# Minibinder design against a diadenosine tetraphosphate hydrolase

The target was a diadenosine tetraphosphate (Ap4A) HIT family hydrolase from Actinomycetes.

Target sequence: MRLKPIAPPSPSEPPRRGEEPGDCASCRTGDDDYLWTNDRWRVKTPPKPSGLPVVVILETRAHLDLGDLSTMHAAELGVLTVRLERAIRSLDSVARVHVNRWGDGSAHLQLWFLARPKGHLQLRGPFMTMWDDILPATEESQWRSDLEYIRAWLDDTT

Starting minibinder: GDKTYDLIVQELLDIAKVAKELAEDGDDDAEKREEAFVRYIEYFFEDTDPESIEAFADYLKRQV

Structure prediction before any mutation:
Amino acid sequence: MRLKPIAPPSPSEPPRRGEEPGDCASCRTGDDDYLWTNDRWRVKTPPKPSGLPVVVILETRAHLDLGDLSTMHAAELGVLTVRLERAIRSLDSVARVHVNRWGDGSAHLQLWFLARPKGHLQLRGPFMTMWDDILPATEESQWRSDLEYIRAWLDDTT
Amino acid sequence: GDKTYDLIVQELLDIAKVAKELAEDGDDDAEKREEAFVRYIEYFFEDTDPESIEAFADYLKRQV
């Protein structure tokens, strides 16, 4: 088989999911499906464990993209990003946290935190999300325990 | 180029090896894992009709 050649540029950009709030999956999803929420932010995880120790997604509560954030909202994003990175990196199984925003899937801001497990150097680089689909799923009780640890870290802001 | 081809094929060979080892130990997710393997072949390669995918997937599995 031969590698797929790159297609010519499209003459137009297709709309993303949720260009309007009424069509946005995040806006239509209730807080019960989220790991942690406050007045301006929500944190979720995929519904089942996968090959990586944890995968965590930070969203704005309001229907905002990255470029729509006010200065104060952007400062909160910075603080939460650092806090999530620290919480996830502190897990015994985690070496590095990959923090990604793609911007092509949804018009509602989603910042993805992908935990690279200790010692798994092959997962560095572009194939980590592929390996997330292939590796045996993280043990469910450990996965739940790690998510509760992360949630508790986010609540520790009295 | 040839270096990119070799890199992608080697990653797919490593996936096939993991899938084979898990199947030997009774993999309850074998079908889901096979679907992912096929999806990554379809992502990287052209001319991905089902017969060609099956032949290429079988070839890779025989190498591990």

Every structure and binding outcome here is a computed prediction, with no affinity measurement behind it.

## 1. Binder position 40

Mutating tyrosine 40 to phenylalanine, in helix 2, left the ranking about the same. The tyrosine had rested on target Met130 and hydrogen-bonded to target Asp133. Phenylalanine lost that bond, kept Met130 and reached target Phe127, while binder Glu11 slipped off Met130. Gains and losses may have cancelled, and the starting design remained the template.

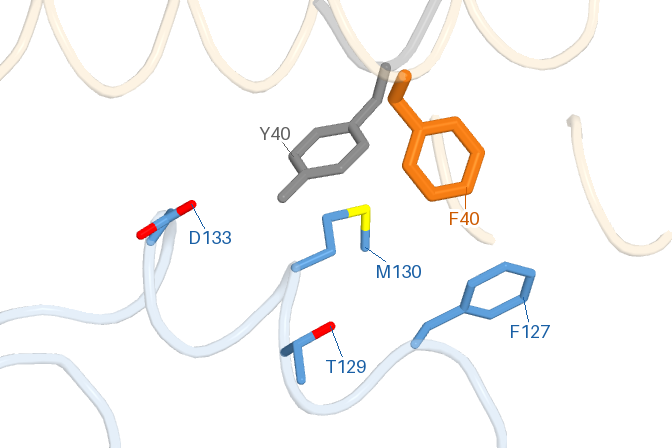
Tyrosine 40 to phenylalanine near target Phe127, Met130 and Asp133, with the old side chain gray, the new one orange and target residues blue. Only one of the repeated predictions is pictured each time, with dashes for its possible hydrogen bonds; the text goes by what most predictions agree on, which may be fewer bonds.

## 2. Binder position 15

With isoleucine 15 changed to methionine in helix 1, the variant ranked far better and became the template. Both side chains lay against target Met130, Trp131 and Ile134, but the surroundings changed. Binder Val18 gained target Ile134, binder Ala36 gained target Asp133, and binder Phe44 gained target Met130, which binder Glu11 left. The longer, unbranched methionine probably fitted this hydrophobic patch more easily and let its neighbours settle.

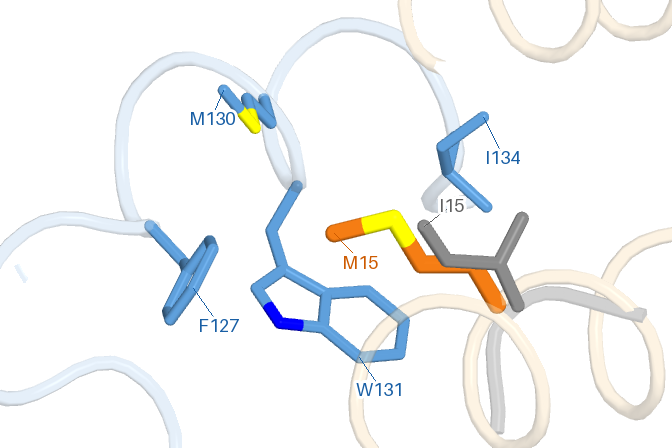
Isoleucine 15 to methionine beside target Phe127, Met130, Trp131 and Ile134.

## 3. Binder position 42

Shortening glutamate 42 to aspartate in helix 2 made no real difference to the ranking, and the template stayed. Either residue hydrogen-bonded to target Lys4 through its own backbone, which would explain why side-chain length mattered little.

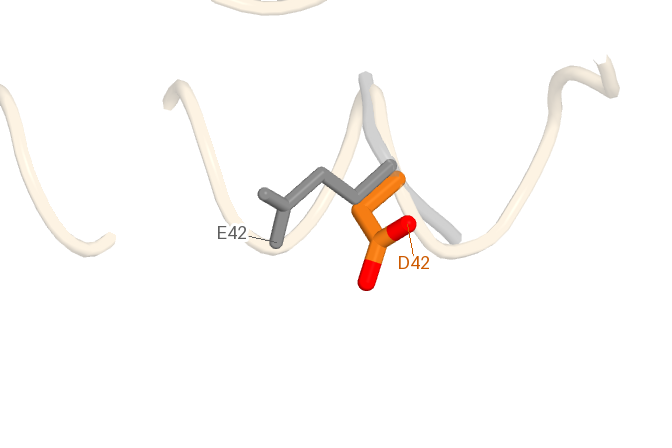
Glutamate 42 to aspartate, with no target residue close enough to be drawn.

## 4. Binder positions 15, 33 and 40

A variant combining methionine 15 to valine, arginine 33 to tryptophan and tyrosine 40 to lysine ranked far worse and was dropped. It could not be placed reliably on the target, so its contacts were unknown. In the template, these positions had covered target Met130, Trp131 and Ile134, with Arg33 in helix 2 also bonding to the Ile134 backbone. Shrinking one side chain, removing the arginine and adding charge beside a nonpolar patch could each have contributed.

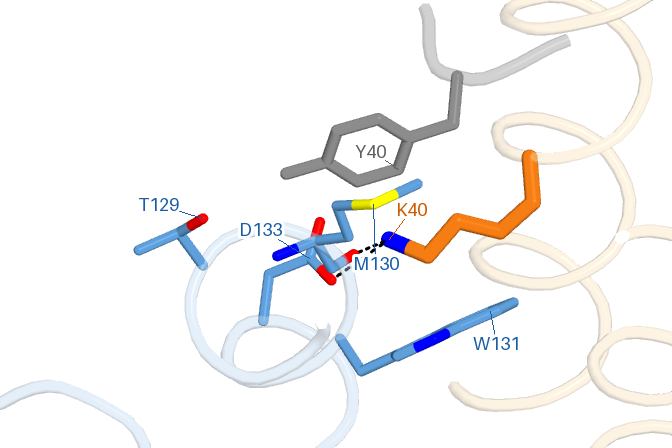
Tyrosine 40 to lysine near target Met130, Trp131 and Asp133.

## 5. Binder position 22

Replacing leucine 22 with asparagine in helix 1 was expected to hurt binding, so the template was kept. Leucine had leaned on target Pro136. Asparagine instead hydrogen-bonded to the backbone of target Ile134, and binder Arg33 lost its own bond there while gaining contact with Pro136. The variant apparently just exchanged one hydrogen bond for another and gave up a good nonpolar partner for the proline ring.

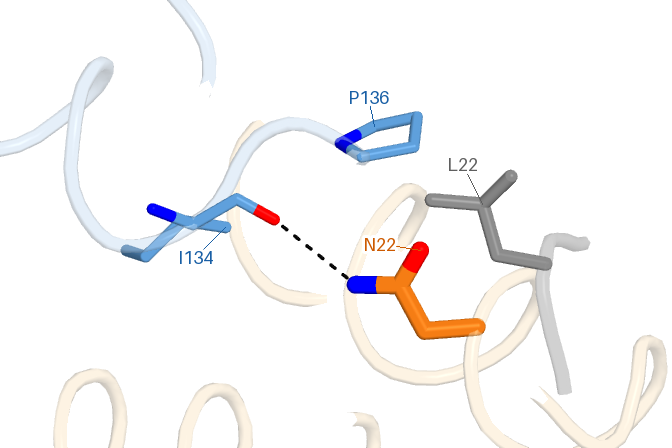
Leucine 22 to asparagine beside target Ile134 and Pro136.

## 6. Binder position 14

The mutation of aspartate 14 to methionine, in helix 1, ranked lower than the template and was not retained. Aspartate had hydrogen-bonded to target Gln122 and touched target Trp131. Methionine touched both but made no such bond, and binder Glu11 lost its bond to Gln122 as well. This suggested that the glutamine amide was better served by polar partners than by nonpolar cover.

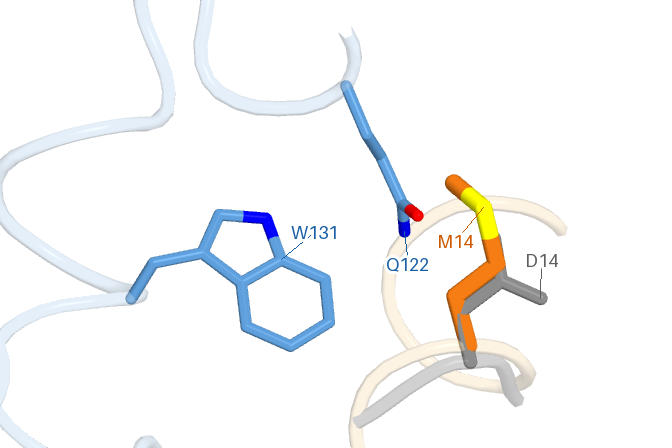
Aspartate 14 to methionine beside target Gln122 and Trp131.

## 7. Binder positions 22, 41 and 46

Together, leucine 22 to tyrosine, isoleucine 41 to histidine and glutamate 46 to glutamine ranked far lower, and none was carried forward. Tyr22 still met target Pro136, and His41 in helix 2 still met target Met1. In the loop after that helix, Gln46 kept the backbone pairing with target Arg2 but reduced a salt bridge to a neutral hydrogen bond. Binder Glu11 also lost target Gln122. These polar losses may have outweighed new contacts elsewhere, though no single mutation could be blamed.

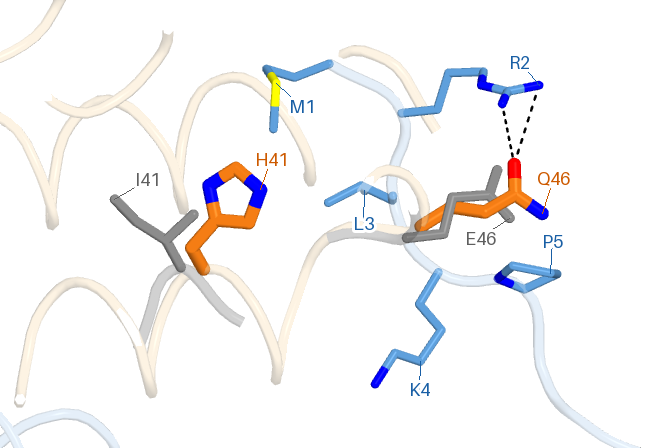
Glutamate 46 to glutamine and isoleucine 41 to histidine along target Met1 through Pro5.

## 8. Binder position 10

Changing glutamine 10 to asparagine in helix 1 was expected neither to help nor to hurt, and the template stood. Neither amide had a lasting contact with the target. Binder Phe44 lost touch with target Phe127, at no evident cost.

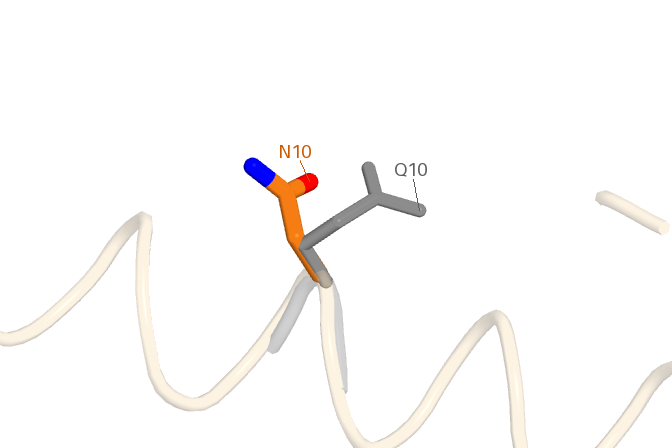
Glutamine 10 to asparagine, with no target residue within drawing range.

## 9. Binder position 40

Tyrosine 40 to phenylalanine, now made alongside Met15, ranked better and gave a new template. The ring gave up its contact and hydrogen bond with target Asp133, stayed on target Met130 and reached target Ile134. Binder Ala36 also left Asp133. In the starting design, the same mutation had reached target Phe127 instead and brought no gain. Met15 seemed to have altered the local fit so that a wholly nonpolar ring was worth more than the hydroxyl.

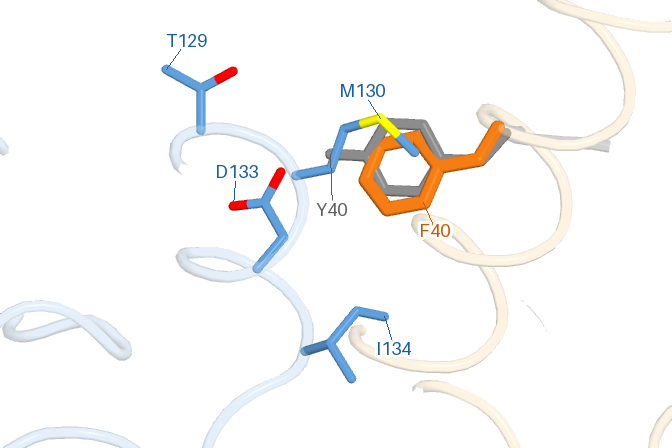
Tyrosine 40 to phenylalanine near target Met130, Asp133 and Ile134.

## 10. Binder position 46

Turning glutamate 46 to arginine produced a variant that ranked worse and was set aside. The backbone pairing with target Arg2 survived, but the salt bridge gave way to two positive side chains close together, and contact with target Pro5 disappeared. Repulsion in place of attraction was the likely cost.

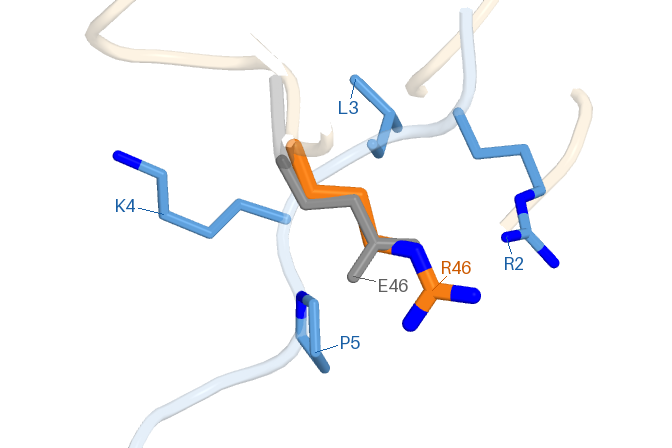
Glutamate 46 to arginine near target Arg2, Lys4 and Pro5.

## 11. Binder position 11

In helix 1, glutamate 11 to glutamine was expected to hurt, leaving the template unchanged. Glutamate had hydrogen-bonded to target Gln122 and Trp131 while lying against Phe127 and Trp131. Glutamine kept the Trp131 bond and the Phe127 contact but lost the rest. A carboxylate accepts hydrogen bonds at both oxygens, so it probably bridged these donors better than a similarly sized amide.

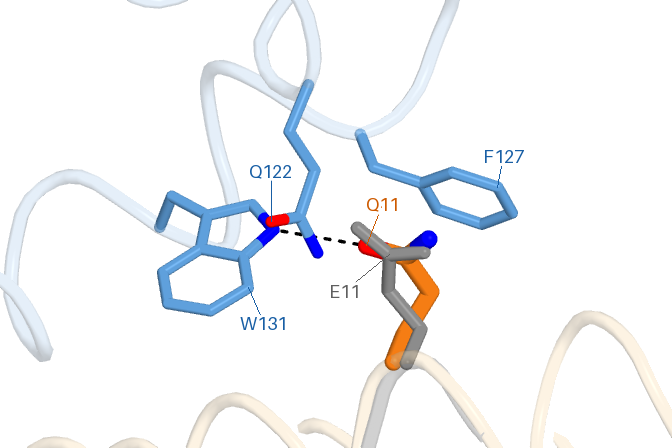
Glutamate 11 to glutamine beside target Gln122, Phe127 and Trp131.

## 12. Binder positions 22, 33 and 42

The combination of leucine 22 to tyrosine, arginine 33 to phenylalanine and glutamate 42 to lysine ranked far worse and was discarded. Tyr22 held target Pro136, and the Lys42 backbone still bonded to target Lys4. Phe33 lay against target Ile134 but could not donate a hydrogen bond to its backbone as arginine had. That loss, along with the bond between binder Glu11 and target Gln122, offered a possible explanation without singling out a mutation.

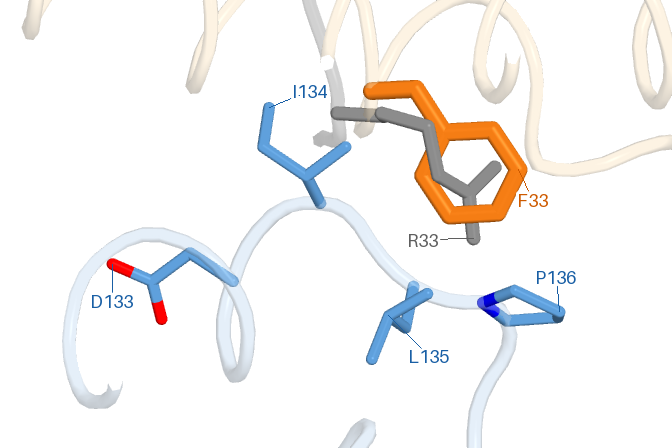
Arginine 33 to phenylalanine near target Asp133, Ile134 and Pro136.

## 13. Binder positions 11, 18 and 33

Glutamate 11 to phenylalanine, valine 18 to tryptophan and arginine 33 to tryptophan were jointly expected to hurt greatly, and the template was retained. Phe11 touched target Phe127, Met130 and Trp131 but made none of the glutamate's hydrogen bonds. Trp18 in helix 1 left target Trp131 and Ile134 for Leu135 and Pro136, and Trp33 lost the bond to the Ile134 backbone. Binder Met15 also came off target Met130. The large rings may have crowded the interface while stripping its polar anchors.

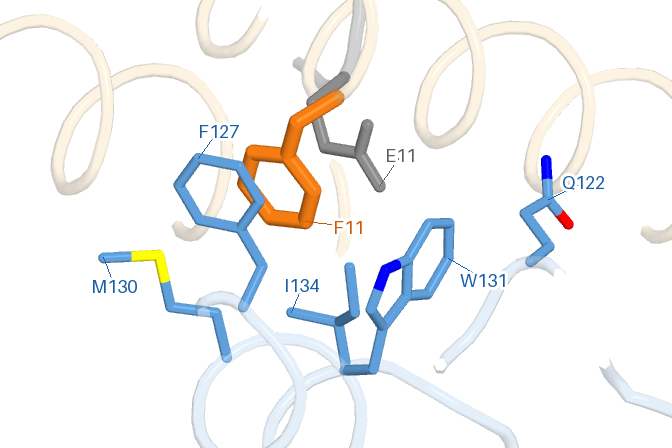
Glutamate 11 to phenylalanine near target Gln122, Phe127, Met130 and Trp131.

## 14. Binder positions 33, 37 and 46

Carrying arginine 33 to leucine, phenylalanine 37 to alanine and glutamate 46 to aspartate, this variant ranked far lower and was not kept. No dependable binding arrangement emerged. Leucine could not reproduce the arginine's bond to target Ile134, and the shorter acid might have reached target Arg2 less well. Phe37 in helix 2 had only grazed Ile134, so any cost of removing it may have fallen on the binder's own fold.

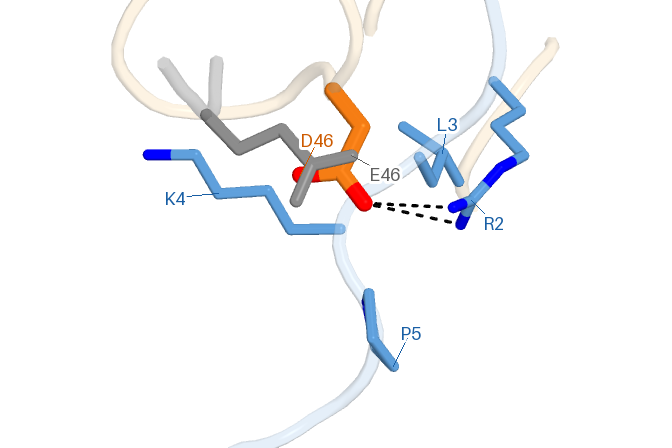
Glutamate 46 to aspartate near target Arg2, Lys4 and Pro5.

## 15. Binder positions 15, 33 and 46

When methionine 15 to tryptophan, arginine 33 to proline and glutamate 46 to histidine were combined, the variant ranked far worse, and the template stayed. Its position on the target was too uncertain to assign contacts. Tryptophan might have overfilled the space by target Met130 and Trp131, proline could have disrupted helix 2, and histidine offered target Arg2 no negative charge.

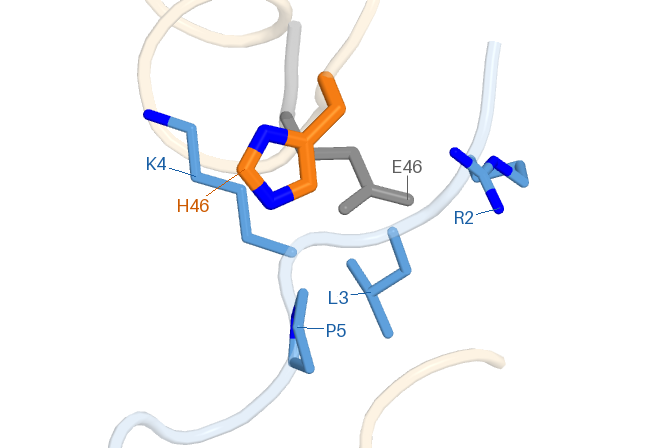
Glutamate 46 to histidine near target Arg2, Lys4 and Pro5.

## 16. Binder positions 11, 43 and 44

Glutamate 11 to phenylalanine, tyrosine 43 to tryptophan and phenylalanine 44 to tyrosine together ranked far lower and were abandoned. Trp43 and Tyr44, at the end of helix 2, preserved their backbone bonds to target Lys4. However, Tyr44 left target Phe127 and Met130, and Phe11 made no hydrogen bonds to target Gln122 or Trp131. Binder Met15 also lost target Met130 and Trp131, suggesting that the mutations collectively unseated the hydrophobic centre.

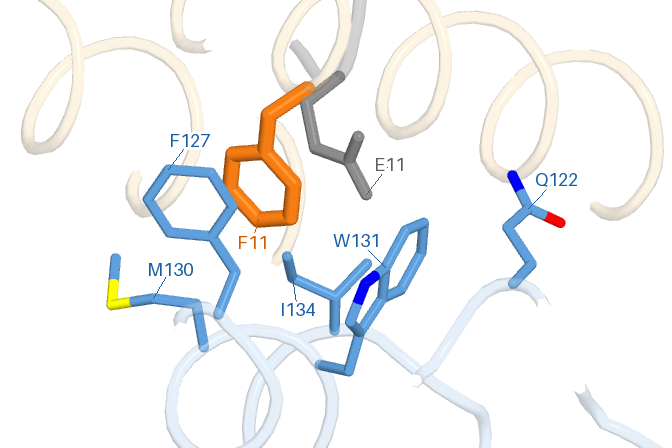
Glutamate 11 to phenylalanine beside target Gln122, Phe127, Met130 and Trp131.

## 17. Binder position 45

Swapping phenylalanine 45 to methionine, in the loop after helix 2, ranked worse and did not replace the template. Both residues touched target Met1, Arg2 and Leu3, so the local contacts did not explain the result. Some contacts formed elsewhere, but binder Met15 lost target Met130 and binder Val18 lost target Trp131. The rigid ring may have helped hold the whole binder in register.

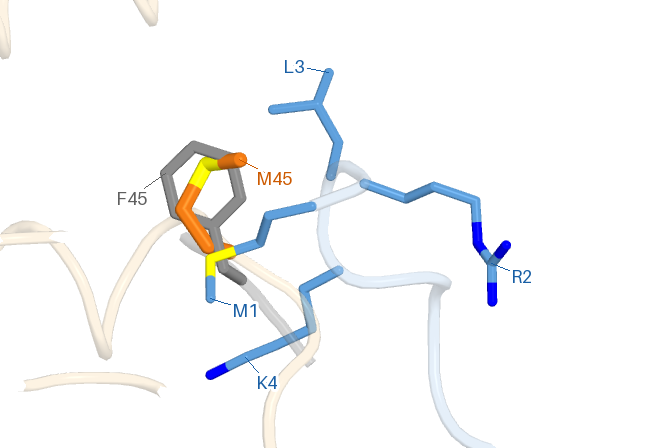
Phenylalanine 45 to methionine against target Met1, Arg2 and Leu3.

## 18. Binder positions 36, 45 and 46

Alanine 36 to glutamate, phenylalanine 45 to lysine and glutamate 46 to valine were expected, as a set, to hurt severely and went no further. The modelled complex was unreliable, leaving the causes speculative. Ala36 in helix 2 had sat at the fringe of target Asp133 and Ile134, where an acid might be repelled. The loop mutations removed the ring against target Leu3 and the acid paired with target Arg2, while adding a positive charge nearby.

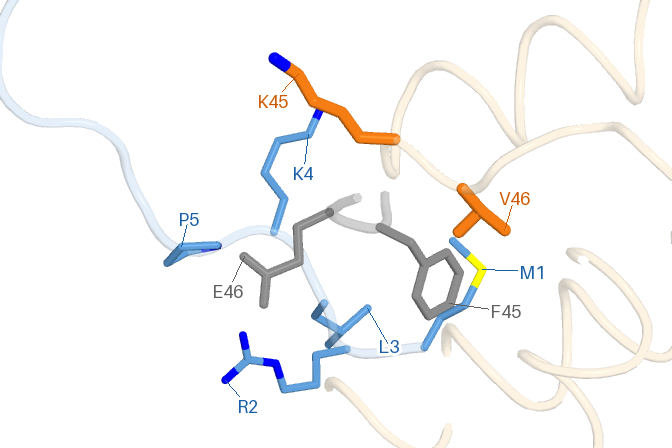
Glutamate 46 to valine and phenylalanine 45 to lysine near target Met1 through Pro5, with the variant laid onto the earlier design's pose.

## 19. Binder positions 10, 19 and 61

The variant with glutamine 10 to asparagine, alanine 19 to valine and lysine 61 to phenylalanine ranked higher and became the template. Val19 in helix 1 reached target Ile134, which alanine had not steadily done, although binder Arg39 lost its salt bridge to target Asp133. Positions 10 and 61, the latter in helix 3, had no lasting target contact before or after. Fuller cover of Ile134 was a plausible benefit, and Asn10 alone had been neutral in an earlier template, but neither Val19 nor Phe61 was tested separately.

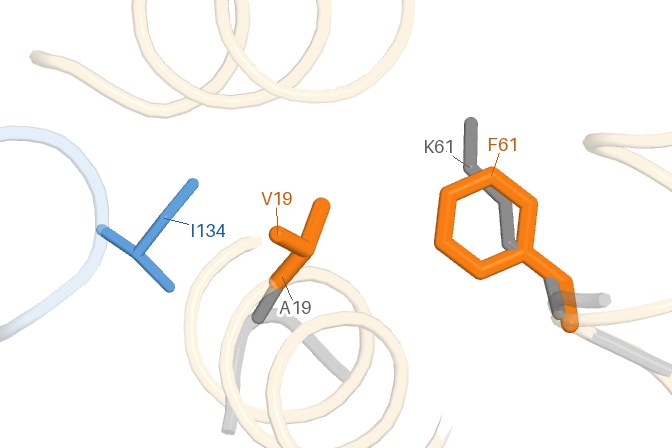
Alanine 19 to valine and lysine 61 to phenylalanine, with target Ile134 drawn.

## The resulting design

Variant 19 was the best overall, ranking far better than the start with a confidently predicted interface. It carried Asn10, Met15, Val19, Phe40 and Phe61.

Final sequence: GDKTYDLIVNELLDMAKVVKELAEDGDDDAEKREEAFVRFIEYFFEDTDPESIEAFADYLFRQV

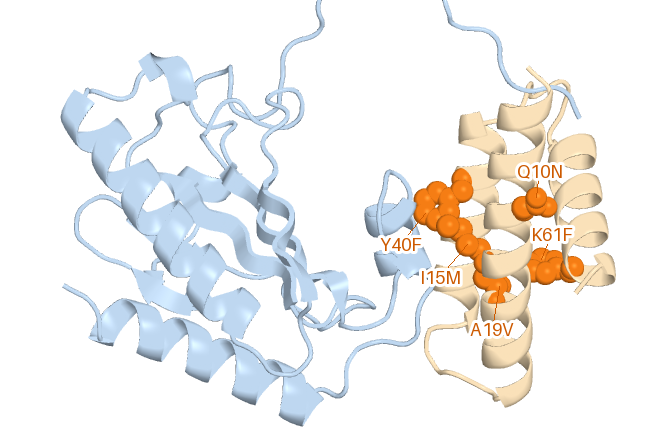
The final complex, with the target pale blue, the binder pale orange and side chains that differ from the start as orange spheres.

## What this target wants from a binder

The predictions favored closely fitted nonpolar side chains over target Met130, Trp131 and Ile134. Flexible methionine at binder position 15 gave the large gain, and phenylalanine at 40 helped once it was present. Binder Val18, Val19 and Phe44 completed this surface, with Leu22 against target Pro136.

Around that patch, the models favored acids at binder positions 11 and 14, facing target Gln122 and Trp131. Binder Arg33 bonded to the target Ile134 backbone; every variant replacing it ranked far worse, though always with other mutations. Bonds to target Asp133 appeared dispensable.

The target's N-terminal segment was held by the backbone of binder residues 42 to 44 and 46, with binder Tyr5, Ile8, Phe45 and Phe56 covering target Met1 and Leu3. Phenylalanine was preferred to methionine at 45, and glutamate to arginine at 46, although the final model lacked the salt bridge to target Arg2.

The predictions argued against removing the acids near target Gln122, placing positive charge beside target Arg2, or putting asparagine in place of binder Leu22. Combinations that brought bulky rings into the interface also ranked far lower, while modest changes that preserved its fit fared best.